Student: The target is a Planctomycetota protein annotated as containing the DNA-binding domain of a methylated-DNA-[protein]-cysteine S-methyltransferase, and we may have just one domain of it. The binder is a nanobody, numbered sequentially along its chain.

Target: MASTRAAEVAEVLWELKRAGKVATYTAIARRAGFSAGANGRAMKACLKTIRRDWPHLQWWRAISDDKTVKAGGEQEGHLKEIGIEPSGDPQDGRASLIVEDEAVMNWEAAEETEAAELG

Starting nanobody: QVQLVESGGGLVQPGGSLRLSCAASRSLSSRTYMGWYRQAPGKERESVASHIDGDPPYYADSVKGRFTISRDNAKNTVYLQMNSLKPEDTAVYYCTTLDLRTRQESWGQGTQVTVSS

Backbone model:
């Protein structure tokens, strides 16, 4: 059973999918109305629930705040498919990601575009 | 509040087929994730398949190529076509939904699938 927090994260993941973007744990949690917690613990718990219960939601669009992923893991594979490549060799089993500004969700810019269209 | 009722379960021999249905009490928006879970005795629940309009469906590795999820919006019904059934597929199958707009999750009561000779 999904928690209310996990359901809020699910909506944010849908927004990311529609925009073709990724976002950090902190940014997603803020959008969903909670804190990601120490080392992203609260967000990791939400993503575990989503990955288990709603694997169709693109949980992999949520990236850790340090922008690393498990090297050779499922998330890395999905990110490569949308053009987000690891940089250099893995460190302690984790690969650093090359995340361009254009790949990162910017809710503020999206809202400004909507408002400008009314003017 | 969406009510979900599963049907189509039963006893079938290995290699057989069943089609599960999940009837929703009202229209489901295109922003509704719909999924099938199963739980066998003594095991944790697992996601089997899921669907949302506009995306390819998801399938668990254990069922890929054998199971197909589909949706009939006119009937507010989601189906799970299960082919080449194995004894390992024996479980109670649950239909679930998550409406992304309202953030409401719903679960059906489950339907038993038994694969045995």
């Amino acid at each position: 059973m999904a928690s209310t927090r996990a359901a809020e994260v699910a909506e944010v993941l849908w927004e990311l999918k529609r925009a073709g973007k990724v976002a950090t744990y902190t940014a997603i949690a803020r959008r969903a109305g909670f804190s990601a917690g120490a080392n992203g613990r609260a967000m990791k718990a939400c993503l575990k629930t989503i990955r288990r219960d709603w694997p169709h939601l693109q949980w992999w669009r949520a990236i850790s705040d340090d922008k690393t992923v498990k090297a050779g893991g499922e998330q890395e594979g999905h990110l490569k498919e949308i053009g987000i490549e690891p940089s250099g060799d893995p460190q302690d089993g984790r690969a650093s990601l090359i995340v361009e500004d254009e790949a990162v969700m910017n809710w503020e810019a999206a809202e400004e575009t909507e408002a400008a269209e009314l003017g | 509040q969406v009510q979900l009722v599963e049907s189509g379960g039963g006893l079938v021999q290995p290699g057989g087929s069943l089609r599960l249905s999940c009837a929703a009490s009202r229209s489901l928006s295109s922003r509704t994730y719909m999924g099938w879970y199963r739980q066998a005795p003594g095991k944790e629940r697992e996601s089997v398949a899921s669907h949302i309009d506009g995306d390819p469906p998801y399938y668990a590795d254990s069922v890929k190529g054998r199971f197909t999820i589909s949706r009939d919006n006119a009937k507010n019904t989601v189906y799970l076509q299960m082919n080449s059934l194995k004894p390992e597929d024996t479980a109670v199958y649950y239909c679930t939904t998550l409406d992304l707009r309202t953030r409401q999750e719903s679960w059906g009561q489950g339907t038993q699938v038994t694969v045995s000779s």

Where is the site?

Tutor: It takes in the target's helical stretch from A7 to K17, with R31, A32, R52 and D53 also in helices, and the loop from W54 to L57. The starting nanobody has no reliable docking position. All structures and binding effects here are computed, and would need experiments to confirm them. Each step is compared with the baseline, the best design so far.

Student: If we swap in I52→R/Y58→R/L100→N, does the binder hold onto the target any differently?

Tutor: Yes, it is predicted to lose hold, so the baseline stays. Two greasy side chains in CDR2 become positively charged, and one in CDR3 turns polar. Less nonpolar surface to bury could be the cost, but neither design docks convincingly, so that is a guess.

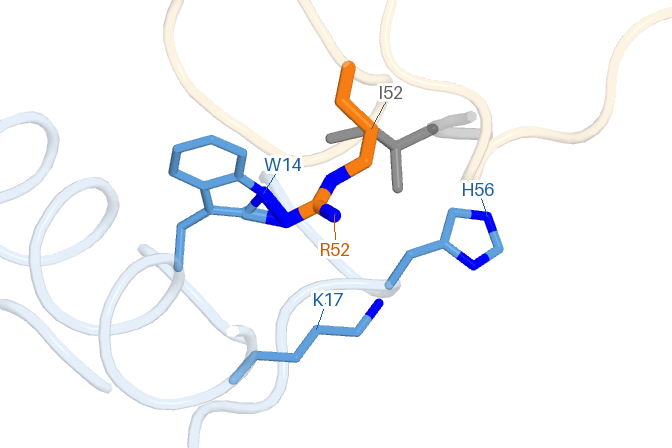
I52→R near target W14, K17 and H56, with the old side chain gray, the new one orange and target residues blue. Here and below, any dashes link polar atoms that lie close in one sampled model; the text counts only contacts that most of the models share.

Student: What about R101→P in CDR3? Is it worth it?

Tutor: Not for binding; little change is expected, and we keep the baseline. Proline removes a charge and restricts the backbone, but the binder's placement remains uncertain.

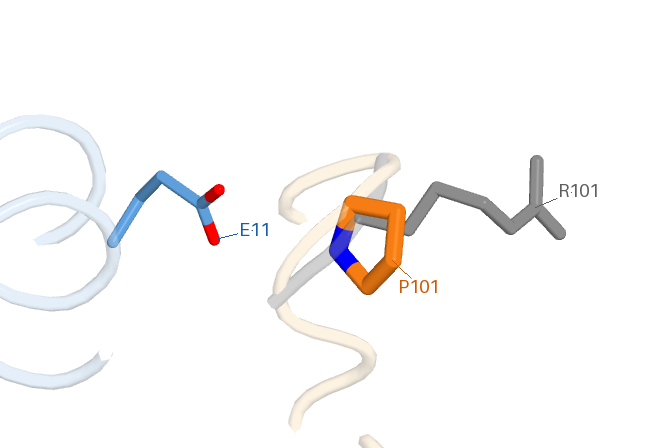
R101→P, shown with target E11.

Student: Does S50→N/P56→A/L98→W make this a better binder?

Tutor: No, a worse one by prediction, and it is dropped. CDR2 gets a larger polar group and loses a rigid proline, while CDR3 gains a bulky ring. There are no dependable contacts to tell us which matters.

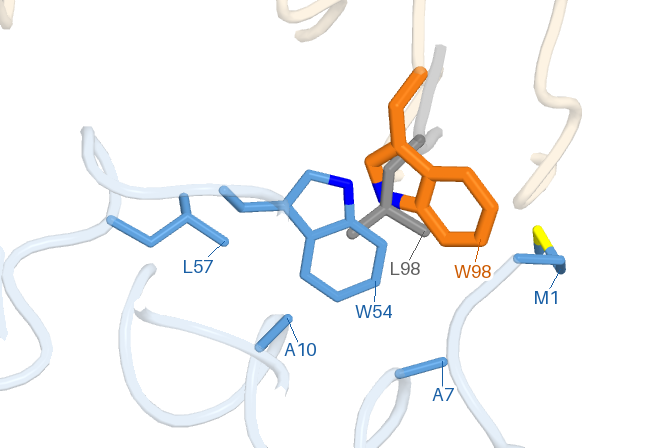
L98→W among target M1, A7, A10, W54 and L57.

Student: With R31→Q/L98→Y/E105→S, does the grip change?

Tutor: Yes, the modelled grip weakens, so we pass. CDR1 and CDR3 each lose a charge, and binder position 98 again turns aromatic. A ring may fit poorly there, though the other swaps and the unsettled docking leave that open.

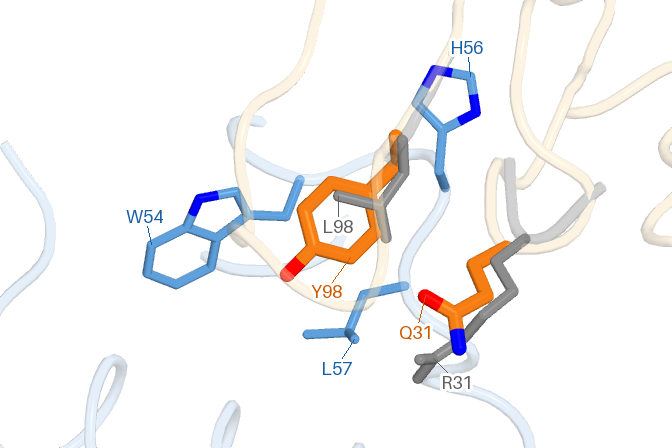
L98→Y/R31→Q with target W54, H56 and L57, the old binder laid onto the new pose.

Student: Is I52→L/L100→F/E105→L worth making?

Tutor: Not for binding, which is expected to stay about level, so the baseline stands. Binder positions 52 and 100 remain hydrophobic and 105 becomes so. The extra nonpolar surface doesn't settle the binder onto the target.

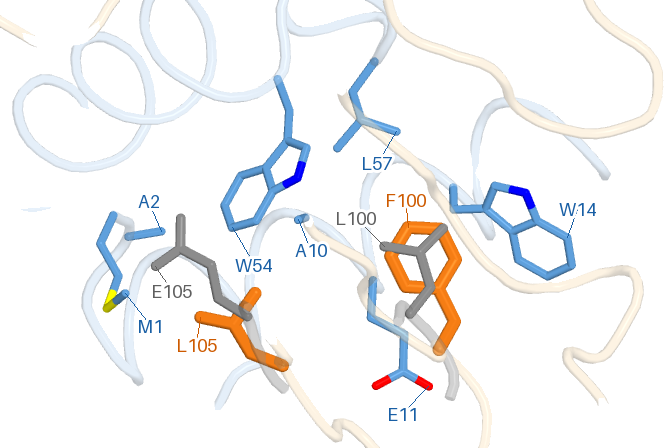
L100→F/E105→L with target M1, A2, A10, E11, W14, W54 and L57.

Student: Does I52→R alone give a better binder?

Tutor: No, the prediction is a worse one, and isoleucine stays. This time the loss belongs to a single swap. I would infer that this CDR2 position prefers a hydrophobic side chain to a long, charged one, though no trustworthy contacts show why.

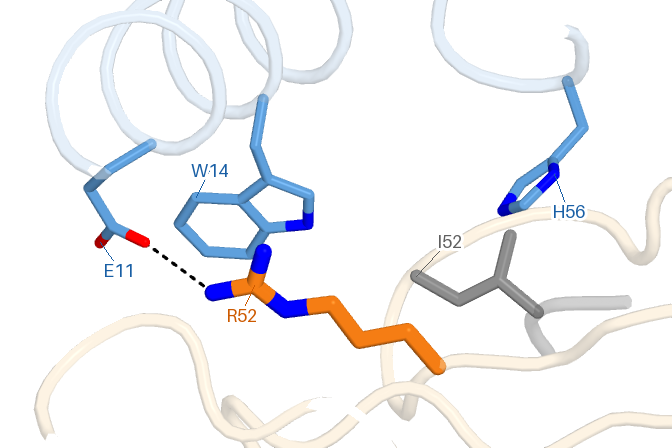
I52→R beside target E11, W14 and H56.

Student: If we bring in Y33→W/I52→F/R103→M, does it hold differently?

Tutor: Yes, it is predicted to hold less well, so none is kept. The swaps enlarge side chains in CDR1 and CDR2 and remove a positive charge from CDR3. With the docking unresolved, we can't divide the blame.

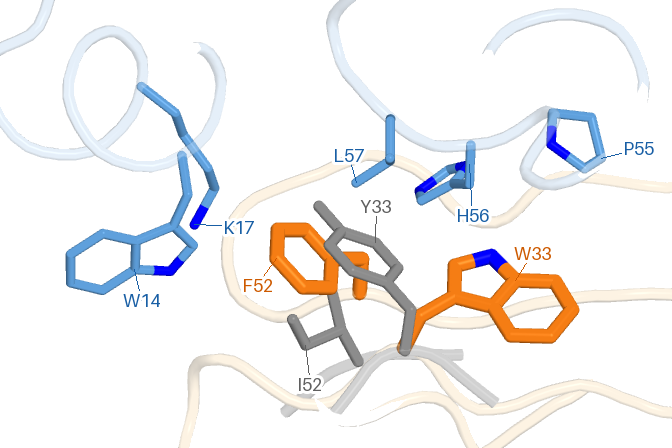
Y33→W/I52→F with target W14, K17, P55, H56 and L57.

Student: I'm thinking about Y33→R. Worth it?

Tutor: Probably not; binding is predicted to fall, and the baseline is unchanged. A charge may be unwelcome at this CDR1 position, since burying one is costly, but neither version has a credible pose to check that against.

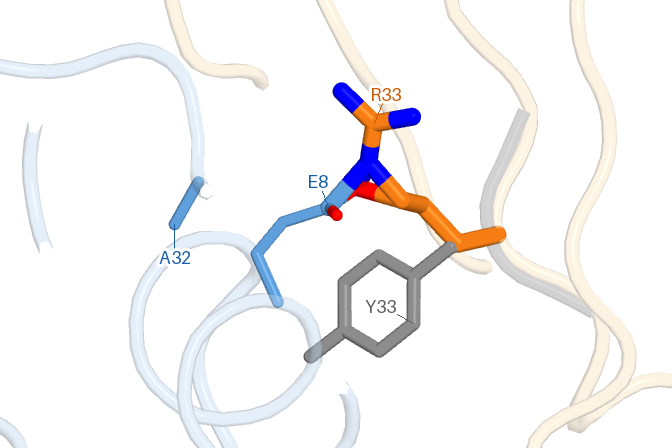
Y33→R with target E8 and A32, the old binder laid onto the new pose.

Student: Does Y58→A improve the binder?

Tutor: No, it is computed to be worse, so tyrosine stays. Alanine strips both ring and hydroxyl from this CDR2 position. One of them presumably contributes, although the placement is too uncertain to name a partner.

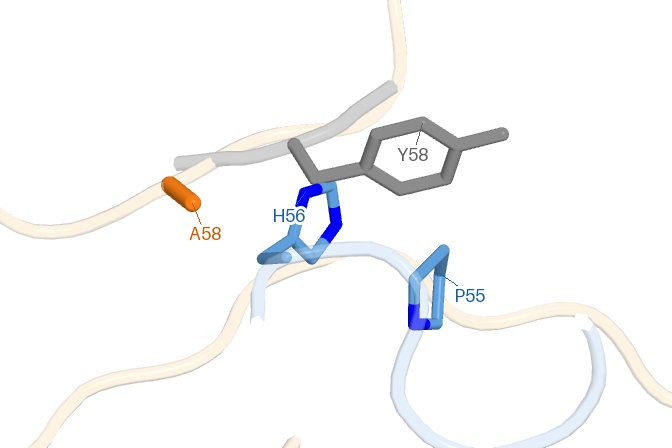
Y58→A next to target P55 and H56.

Student: Would D55→P/Y58→V/L98→Y alter its hold?

Tutor: Yes, a looser hold is predicted, and we discard it. CDR2 loses an acid and its ring at 58, while CDR3 gains a ring at 98. The last two echo earlier losses, but nothing is isolated and the docking is still doubtful.

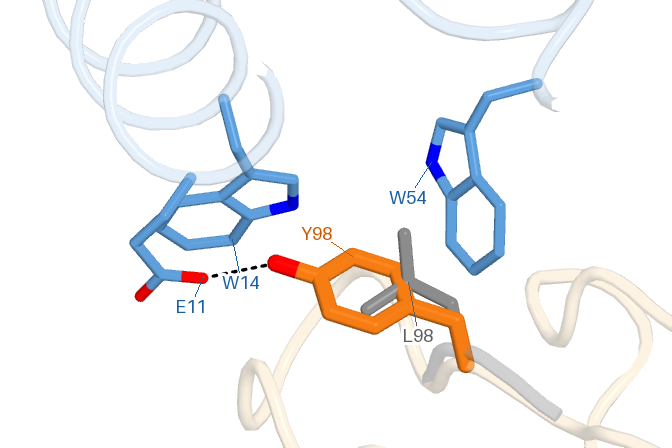
L98→Y with target E11, W14 and W54, the old binder laid onto the new pose.

Student: Is Y58→F worth a try?

Tutor: Not for binding; about the same is expected, so we stay with tyrosine. Phenylalanine lacks only the hydroxyl. Set beside the alanine result, this suggests the ring is the useful part, even without a firm pose.

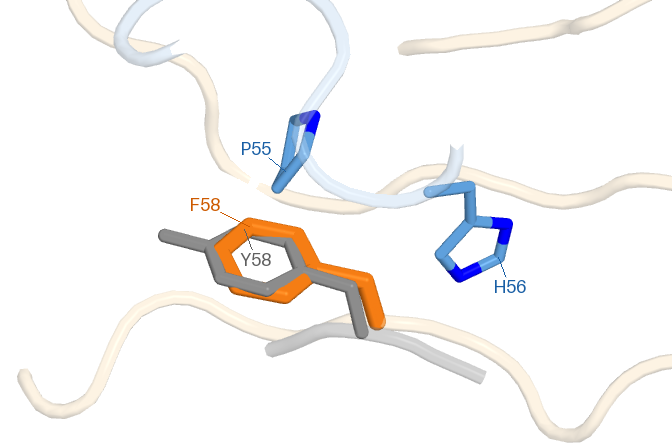
Y58→F next to target P55 and H56.

Student: Does Y33→I make it a better binder?

Tutor: Yes, the prediction says it does, and this becomes the baseline. The binder now has a credible pose, with I33 in CDR1 resting against target W54 and L57. A compact, branched hydrophobic group plausibly fits there better than tyrosine. That would also account for the losses with arginine and with the variant containing tryptophan.

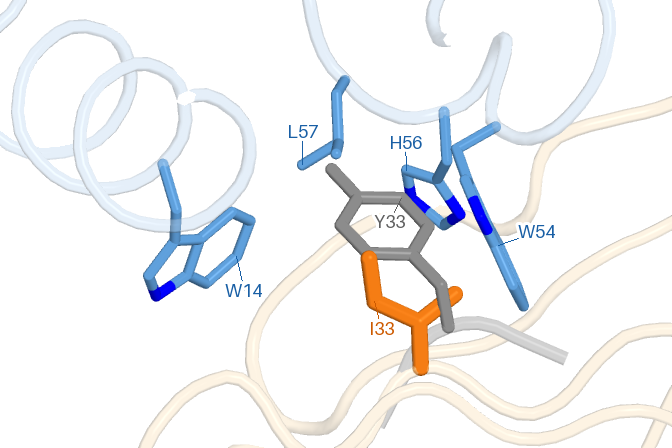
Y33→I among target W14, W54, H56 and L57.

Student: If we add M34→K/I52→F/D55→E, does it hold on any differently?

Tutor: Yes, it is predicted to hold on better, and all three join the baseline. In CDR2, F52 lies against target W14 and H56 as isoleucine did, now offering a ring to two rings. Binder E55 keeps the salt bridge to target K17, but loses aspartate's close packing with W14 and K17 and its hydrogen bond to H56. Position 34 in CDR1 makes no steady contact either way.

Elsewhere, binder I33 reaches target H56 and binder R103 meets target E11. Target H56 loses its hydrogen bond with the binder's P56 backbone and its contact with binder Y58, and binder E105 leaves target M1. With gains and losses mixed, no single swap earns the credit. I52→F was also in an earlier losing combination, so its company may matter.

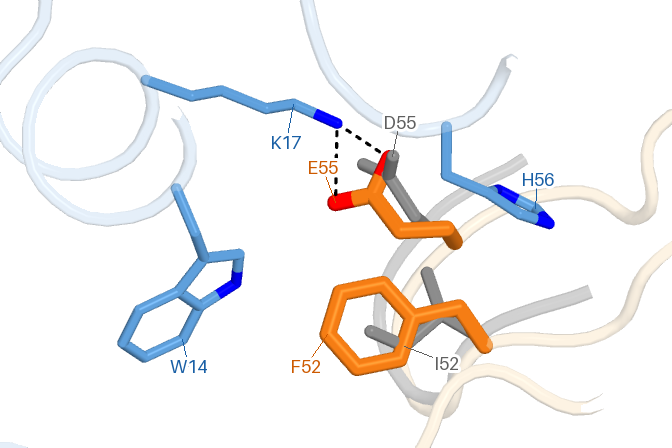
D55→E/I52→F with target W14, K17 and H56.

Student: Next is R31→D/R101→P/T102→R. Worth it?

Tutor: Probably, yes. A gain in binding is predicted, and the baseline takes all three. Binder D31 in CDR1 touches target W14, as arginine did. In CDR3, P101 now also leans on W14, where arginine had no steady contact, while position 102 still has no regular partner. Binder E55 gains a hydrogen bond to target H56, and binder R103 gains one to the backbone of target R31 while losing its salt bridge with target E8.

Proline against tryptophan is an appealing explanation, since their rings stack well. But R101→P alone made little difference in the starting design, and here it isn't isolated.

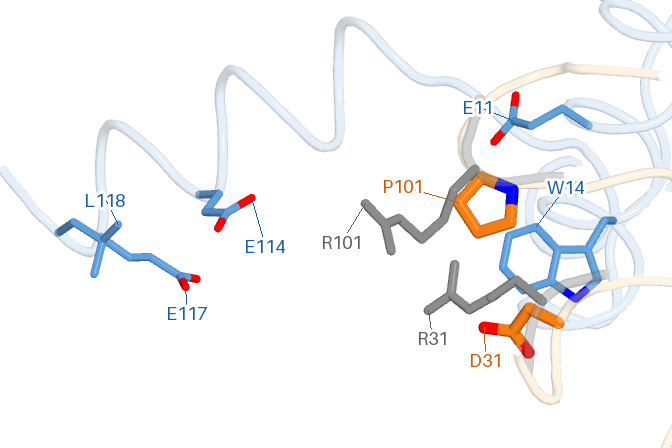
R31→D/R101→P with target E11, W14, E114, E117 and L118.

Student: Does L98→G make a better binder?

Tutor: No, a far worse one is predicted, so leucine stays. L98 in CDR3 sits against target A7 and W54, and with glycine the binder no longer docks reliably. Removing the side chain probably leaves a gap and loosens the loop. Since the variants with larger rings here also lost, leucine's size may be a close match.

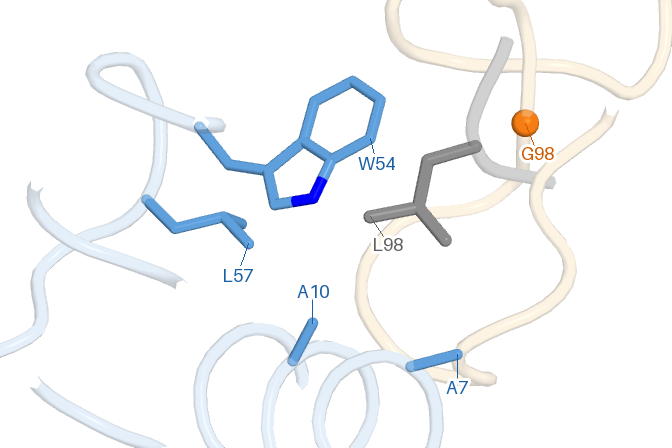
L98→G with target A7, A10, W54 and L57, the variant laid onto the earlier design's pose.

Student: And with L98→S/L100→I/Q104→N, does the hold change?

Tutor: Yes, the predicted hold drops sharply, and the baseline stays. Before these CDR3 swaps, binder L98 contacts target A7 and W54, L100 nestles among target A10, W14 and L57, and Q104 only grazes target A7. Afterwards there is no dependable pose. Small, polar serine at 98 is a reasonable suspect given the glycine result, but isoleucine's different branching at 100 could also contribute.

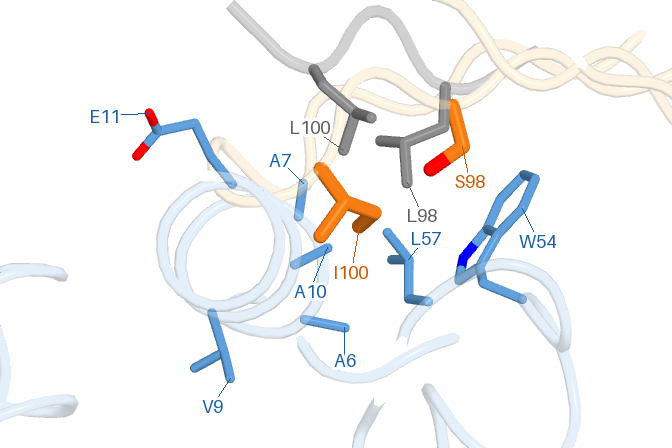
L100→I/L98→S with target A6, A7, V9, A10, E11, W54 and L57, the variant laid onto the earlier design's pose.

Student: Which design comes out best overall?

Tutor: The one carrying R31→D/Y33→I/M34→K/I52→F/D55→E/R101→P/T102→R. It is predicted to bind far better than the start, with a confidently modelled interface.

Its sequence is: QVQLVESGGGLVQPGGSLRLSCAASRSLSSDTIKGWYRQAPGKERESVASHFDGEPPYYADSVKGRFTISRDNAKNTVYLQMNSLKPEDTAVYYCTTLDLPRRQESWGQGTQVTVSS

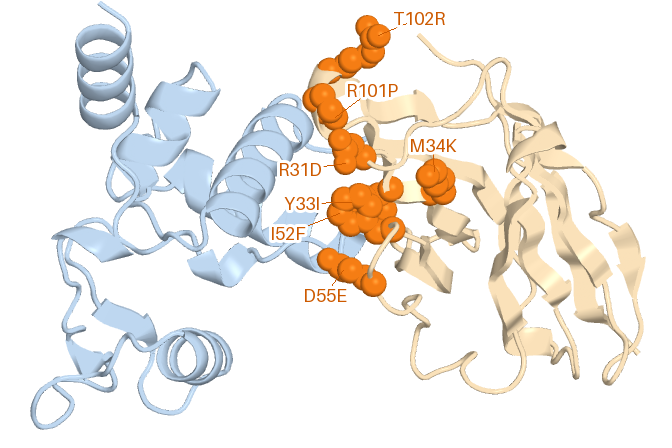
The whole final complex, with the target pale blue, the binder pale orange and side chains that differ from the start as orange spheres.

Student: So what does this target want from a binder?

Tutor: The predictions favor a well-fitted hydrophobic center. Binder I33 covers target W54, H56 and L57, L98 meets A7 and W54, and L100 meets A10, W14 and L57. Medium-sized aliphatic side chains suit these positions, with the clearest evidence at 33 and 98. Binder F52, P101 and D31 gather around target W14, and an aromatic ring at binder 58 lies on target P55.

Around that center, the model favors complementary polar groups: binder E55 pairs with target K17, binder R103 with target E11, and binder S50 and E55 hydrogen-bond to target H56. The framework helps too, with Y37 bonding to the backbone of target D53 and R45 forming a salt bridge with its side chain. Most of these contacts are never tested singly, and binder R45 and R103 sit near like charges, target R52 and R31 respectively.

The predictions argue against arginine at binder 33 or 52, against cutting 58 down to alanine and, less certainly, against bulky rings at 33 or 98. Most strongly, they favor keeping leucine at 98 over shrinking it.